The target is the DUF7587 domain-containing protein, and the binder is a nanobody; residues are numbered sequentially along each chain.

Target sequence: MAEYGYRYRYFYRVEDEHSQAVTTPGKGISAAGRAGINLGATYGNQAEELRWNLQNHLDWSSNYESPFISAYDDEDVAFSIAEGRKEKLGRQHVTVTKIDVSKVHGQVEFRELRPLAERLGIWIPDKAYHNSEREWIFLHDIPDEAVVGVVEF
Starting nanobody sequence: QVQLQESGGGLVQPGGSLRLSCTASESISSFYLMGWYRQISGKERELVARIYLAKGLQDYSDSVKGRFTITRDNTKNTVYLQMNSLKRGDTAVYYCNARRAEGNSVEVIWGQGTQVTVSS

Predicted structure:
Amino acid sequence: MAEYGYRYRYFYRVEDEHSQAVTTPGKGISAAGRAGINLGATYGNQAEELRWNLQNHLDWSSNYESPFISAYDDEDVAFSIAEGRKEKLGRQHVTVTKIDVSKVHGQVEFRELRPLAERLGIWIPDKAYHNSEREWIFLHDIPDEAVVGVVEF
Amino acid sequence: QVQLQESGGGLVQPGGSLRLSCTASESISSFYLMGWYRQISGKERELVARIYLAKGLQDYSDSVKGRFTITRDNTKNTVYLQMNSLKRGDTAVYYCNARRAEGNSVEVIWGQGTQVTVSS
């Protein structure tokens, strides 16, 4: 049975020298944190743990090591963010990595951000809100087999 | 070598309109971003408007929002800038810009520019 996210095949991750999650050639993409998360949790301690980790992931002032990897389901949005990091933030090492989840034979877990945040009662901060419409979160790792291209800005 | 040819610049009175065109020497489907920058005399080149070519996401500077519109015609390999309600402060050389992923990096291509002068 296909996961809900398999109806969206391509994802685009924007990364720079300040990003917590790191793309390593030949090794895929790894989140900074390893907290055990049930992305499907709807109540109880597992849901509160998911909520707390997602709140911290979205809080850019937090130094908490997030178990999540942010990516976008829209190429234009990803390139727009990458251009903005170069132009407005002066980032020196900006990449966009194209991810094809149909190439994964093992597990990859991901959820659309806005429906998830709504279910959990999480407010997305104003600065993150603009692009959150196309944002998805991946848990822990995106396997190297799913990495199908990298563009350096 | 890809080339961008701008046209449509000229002299216009305040409140008037102009339409700039930028035609690429190859299919614009090979670019992810095309747009217009301008250089006002004595200032650095600044973004005016740009369009991301996969789905048409548009980006405008605050100074031109509501007055300028960027559009594209893939069949003519051309991007247009419709400039309405022109002000003297819009006087500048307008440059077409295109960007594409080539291998693992971004190639940036500039046109030679077209002068727009808003004067009574």

Every effect described here comes from the interface score of a structure prediction model, and none has been confirmed by experiment.

The first design combines the substitutions Y32W in CDR1, R50Y in CDR2 and N104M in CDR3. Together they are predicted to be very harmful, and the baseline stays as it is. In the baseline, binder Y32 packs on target F79 and F153 and hydrogen-bonds to target E83, R50 forms a salt bridge with target E87, and N104 shares a backbone-to-backbone hydrogen bond with target E152. The model finds no reliable placement for the variant. A likely contributor is R50Y, which removes the positive charge facing E87.

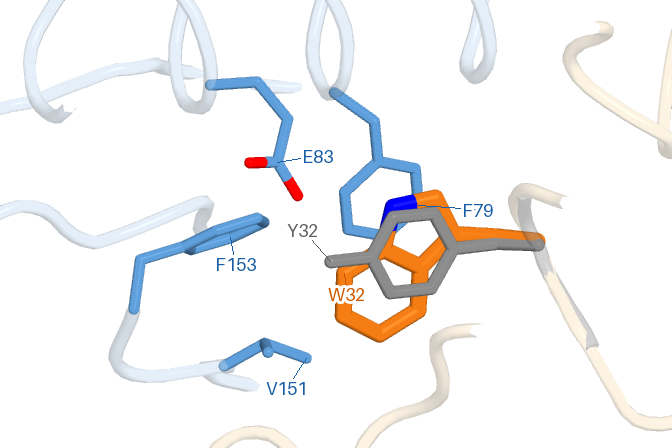
Y32W, laid onto the earlier design's pose, near target F79, E83, V151 and F153; the old side chain is gray, the new one orange and the target's residues blue. The close-ups each come from a single predicted structure, whose polar contacts are dashed; the text counts only contacts that most of the models share.

The next design pairs Y32F in CDR1 with A101G in CDR3. The predicted effect is strongly negative, so neither substitution is kept. Phenylalanine retains the aromatic ring of Y32 but lacks the hydroxyl, so it cannot replace the side-chain hydrogen bond to target E83. That loss may matter, though A101G also trims a small side chain that packs on target V151, and the two effects cannot be separated.

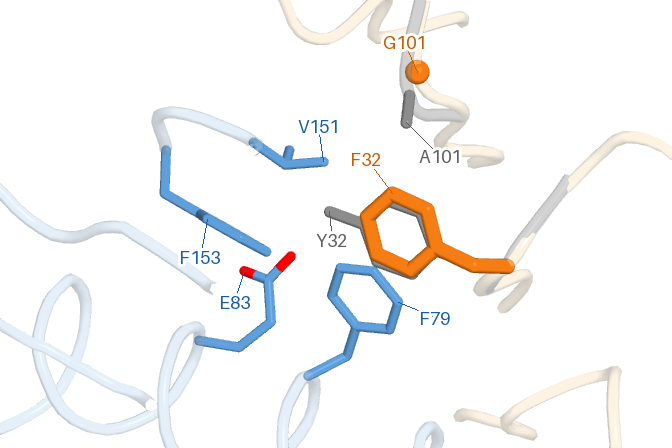
Y32F and A101G, laid onto the earlier design's pose, with target F79, E83, V151 and F153.

R50K and Y52F in CDR2 are then joined by R99Y in CDR3. This combination is predicted to be very harmful, and the baseline is unchanged. Binder R99 packs on target E83 and forms a salt bridge with it, while Y52 packs on target D76, F79, S80 and E83. R50K preserves a positive charge, but R99Y gives one up beside an acidic residue, which is a plausible source of trouble. The predicted interface is too uncertain to show which substitution matters most.

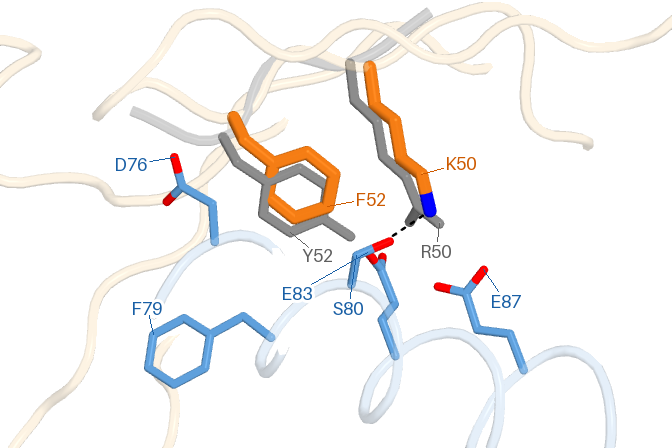
Y52F and R50K, with target D76, F79, S80, E83 and E87.

Three CDR2 substitutions make up the following design: R50N, Y52R and G56K. Their predicted effect is strongly negative, and all three are dropped. Asparagine is neutral, so R50N forfeits the salt bridge to target E87; that probably contributes. Y52R also replaces an aromatic contact surface with a charged chain, and G56 normally gives a backbone hydrogen bond to target D76. No dependable contacts are predicted for the new residues.

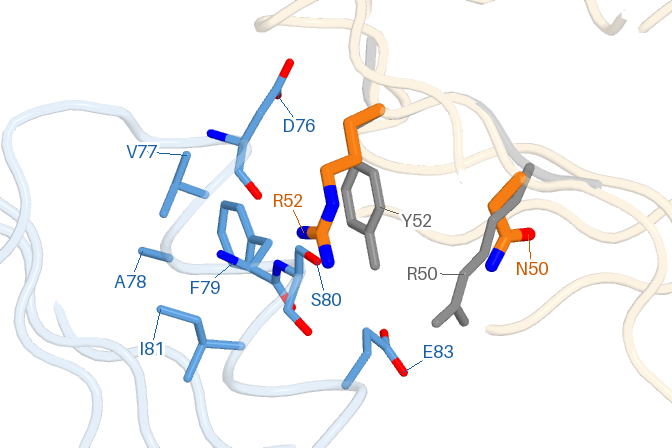
Y52R and R50N, laid onto the earlier design's pose, near target D76, V77, A78, F79, S80, I81 and E83.

Y32R in CDR1 is tested with Y52H and L57I in CDR2. The set is predicted to be very harmful, leaving the baseline in place. Y32R exchanges an aromatic ring for a charged side chain where the baseline packs on target F79 and F153, a poor match for two aromatic neighbors. Binder L57, which packs on target D76 and hydrogen-bonds to it through its backbone, changes too, so the blame cannot be assigned to one position.

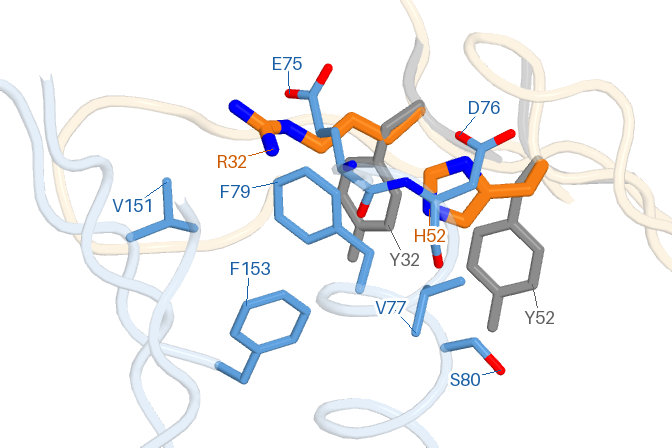
Y52H and Y32R, laid onto the earlier design's pose, with target E75, D76, V77, F79, S80, V151 and F153.

Y52F and L57F, both in CDR2, form the next design. It is predicted to be harmful, though less severely than those before it, and the baseline stands. This time the binding pose is clear. F52 still packs on target D76, F79 and S80 but loses E83, while F57 gives up both the packing and the backbone hydrogen bond to D76, keeping only a marginal contact with S80. The lost contacts at position 57 may explain much of the decline.

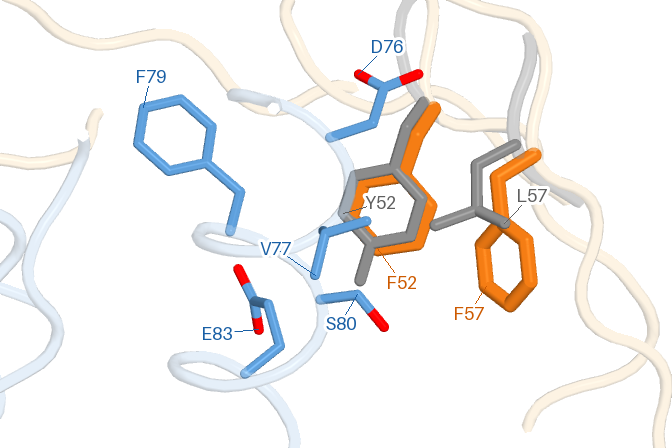
Y52F and L57F, with target D76, V77, F79, S80 and E83.

Y52F returns alongside L53R in CDR2 and S105Y in CDR3. The predicted effect is strongly positive, and all three substitutions enter the baseline. Binder L53 has only a slight contact with target D76, whereas R53 packs on it and forms a salt bridge, a natural pairing of opposite charges. Y105 now packs on target E152, and Y32 adds packing on E83. These gains accompany losses: A54 and K55 no longer make backbone hydrogen bonds to D76, and K55 loses its salt bridge with target D74. The contribution of each substitution remains unresolved.

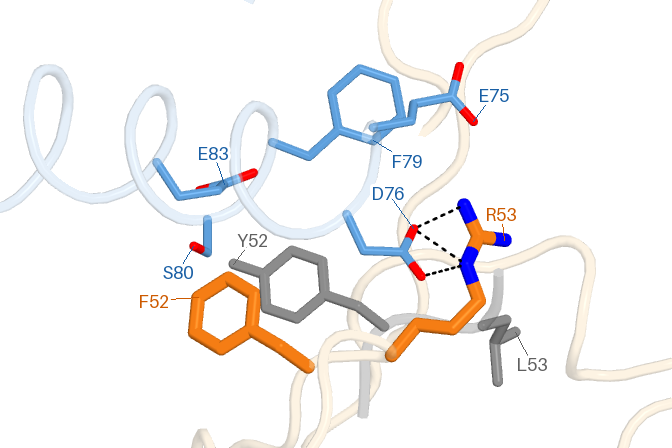
Y52F and L53R, with target E75, D76, F79, S80 and E83.

D59L in CDR2 and G103S in CDR3 are now made on the updated baseline. The pair is predicted to be very harmful and is not retained. Residue 59 stays at the margin of target K88, and residue 103 at the margin of V150 and V151, before and after the change. D59L does remove a negative charge near a lysine, but the contacts themselves do not account for so large an effect.

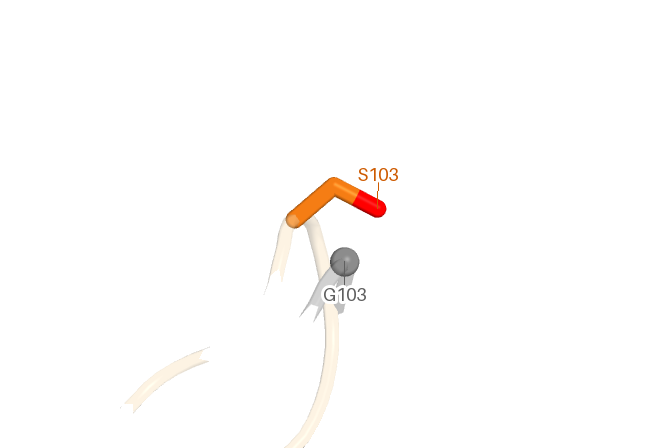
G103S, with no target residue close enough to be drawn.

A54I and L57R in CDR2 are combined with E102L in CDR3. The design is predicted to be harmless, neither better nor worse to any meaningful degree, and the baseline does not change. I54 extends the packing from target D76 to V77, and R57 gains hydrogen bonds to target S80 and N131. Against this, V106 loses its backbone hydrogen bond with target E152. Gains and losses may roughly cancel; residue 102 has no steady target contact either way.

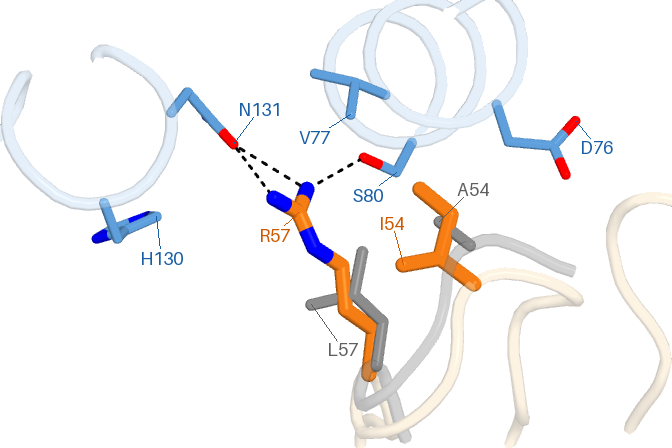
L57R and A54I, with target D76, V77, S80, H130 and N131.

S30N in CDR1 accompanies A54L in CDR2. The predicted effect is positive, and both substitutions join the baseline. L54 keeps the packing on target D76 and reaches V77 as well, where a larger hydrophobic side chain plausibly suits a valine. Residue 30 has no steady target contact before or after, so the contacts point toward A54L, but the pair is never separated.

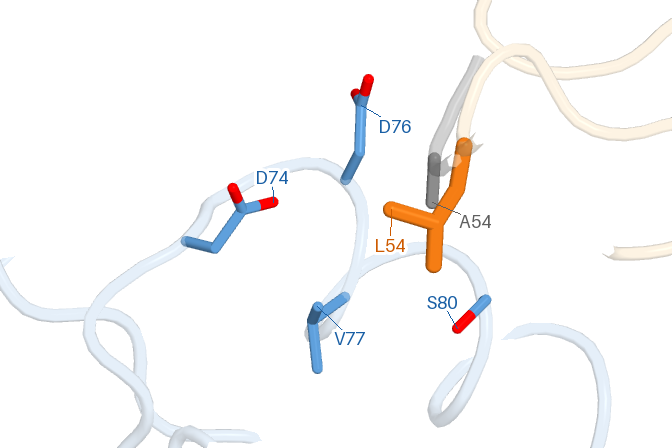
A54L, with target D74, D76, V77 and S80.

L33S in CDR1, F52Y in CDR2 and A101V in CDR3 come next. Together they are predicted to be harmless, and the baseline is kept. S33 loses the packing on target E83, and Y52 exchanges contacts with S80 and E83 for D76, F79 and S80. V101 still packs on F79 and V151. Elsewhere, binder R53 gains a salt bridge with target E75, while L54 loses V77 and V106 loses its backbone bond to E152. The even result probably reflects this trade.

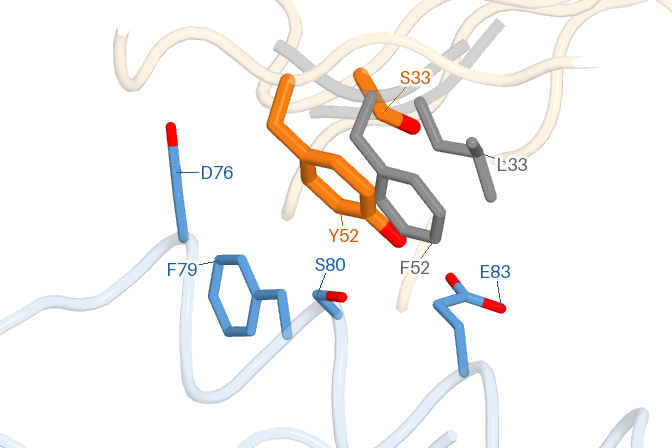
F52Y and L33S, with target D76, F79, S80 and E83.

Y32P and L33E in CDR1 are introduced with G103P in CDR3. The design is predicted to be very harmful, and the baseline remains. Proline has neither the aromatic ring nor the hydroxyl of Y32, and L33E places a negative charge where L33 packs on target E83, inviting repulsion between like charges. No trustworthy arrangement emerges to show how each change contributes.

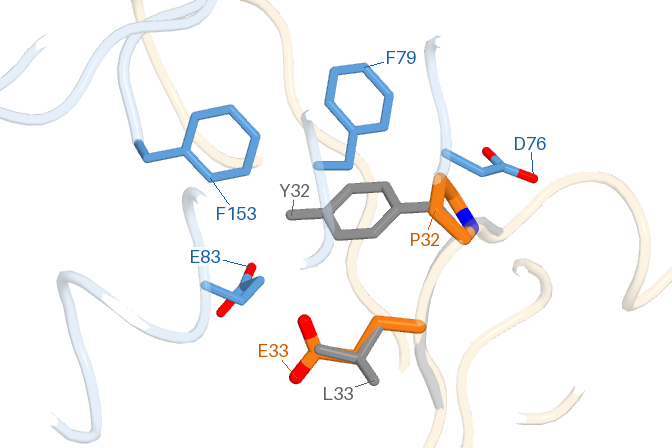
Y32P and L33E, laid onto the earlier design's pose, with target D76, F79, E83 and F153.

M34V in CDR1, L54A in CDR2 and G103L in CDR3 are then combined. Their predicted effect is strongly negative, so the baseline holds. A54 still packs on target D76 but no longer on V77, as expected of a smaller side chain. This loss seems modest beside the size of the drop. Residue 34 has no steady target contact, and L103 only grazes V150 and V151, so much of the result is unexplained.

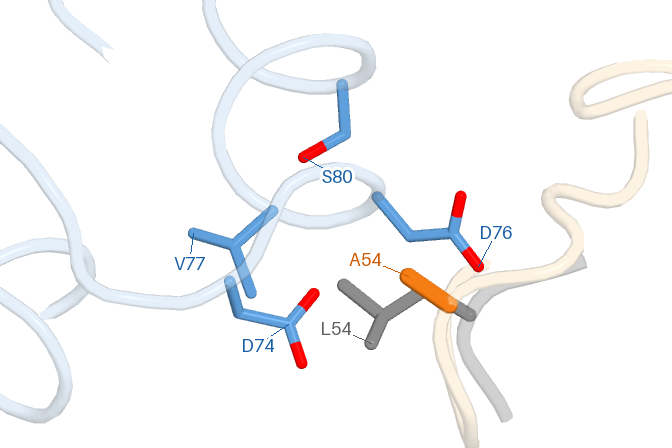
L54A, with target D74, D76, V77 and S80.

R53N and L54F in CDR2 are paired with N104A in CDR3. This design is predicted to be very harmful, and nothing is carried over. R53N removes the positive charge that forms a salt bridge with target D76, a likely cost. L54F and N104A change two other contact positions at once, and without a confident pose their shares cannot be judged.

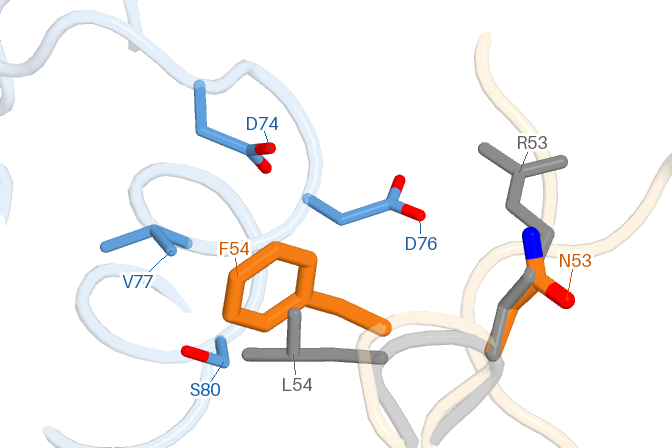
L54F and R53N, laid onto the earlier design's pose, with target D74, D76, V77 and S80.

Y32V in CDR1 is made with R50K and D59Q in CDR2. The predicted effect is strongly negative, and the baseline is untouched. Valine offers a smaller hydrophobic surface and cannot make the side-chain hydrogen bond of Y32 to target E83. In this baseline R50 pairs with E83 and packs on E87, while D59 forms a salt bridge with target K88 that neutral glutamine cannot reproduce. Any of these changes could contribute.

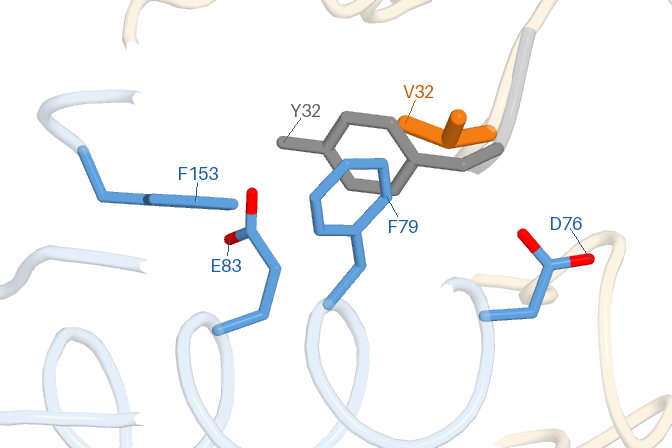
Y32V, laid onto the earlier design's pose, with target D76, F79, E83 and F153.

F52N in CDR2 is joined by V106L in CDR3. The pair is predicted to be very harmful and is rejected. F52N replaces an aromatic side chain that packs on target S80 and E83 with a small polar one, which may weaken the contact. V106 packs on target F153 and shares a backbone hydrogen bond with E152; leucine is also hydrophobic, so its part in the loss is unclear.

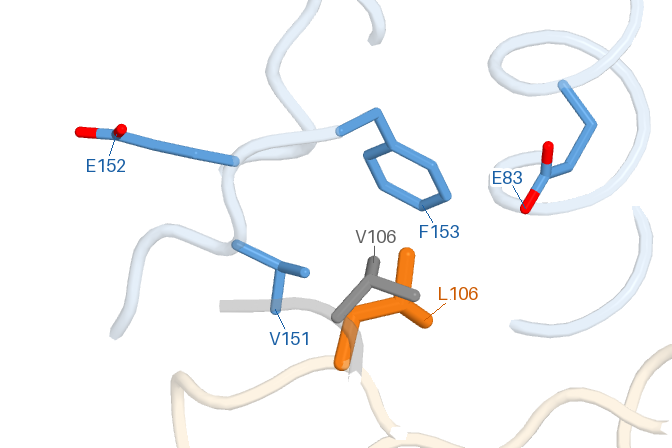
V106L, with target E83, V151, E152 and F153.

The overall best design is therefore the baseline carrying S30N, Y52F, L53R, A54L and S105Y, with a large predicted gain over the starting nanobody.

Final nanobody sequence: QVQLQESGGGLVQPGGSLRLSCTASESISNFYLMGWYRQISGKERELVARIFRLKGLQDYSDSVKGRFTITRDNTKNTVYLQMNSLKRGDTAVYYCNARRAEGNYVEVIWGQGTQVTVSS

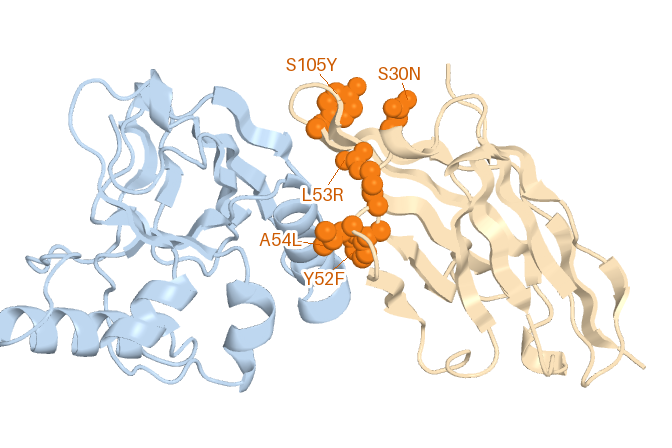
The whole final complex, with the target pale blue, the binder pale orange and the side chains that differ from the start shown as orange spheres.

The predictions favor a binder that matches an acidic, partly hydrophobic surface. Tyrosine at position 32 appears the safest choice, joining aromatic packing on target F79 and F153 to a hydrogen bond with E83; every replacement tried there fares much worse, though always in company. Arginines at 50, 53 and 99 suit target E83, E87 and D76, and lysine at 50 does not rescue the designs that contain it. Position 52 wants an aromatic side chain, with phenylalanine and tyrosine both workable. Position 54 favors a medium-sized hydrophobic one, leucine or perhaps isoleucine, that reaches V77. Keeping D59 opposite K88, G103, and the N104 and V106 pairing with E152 also looks prudent, although their substitutions are never tested alone. Positions 33 and 101 seem more tolerant, accepting serine and valine in one neutral design. The main things to avoid are losing positive charge beside the target's acids, adding negative charge there, and replacing the aromatic residues at 32 and 52 with non-aromatic ones.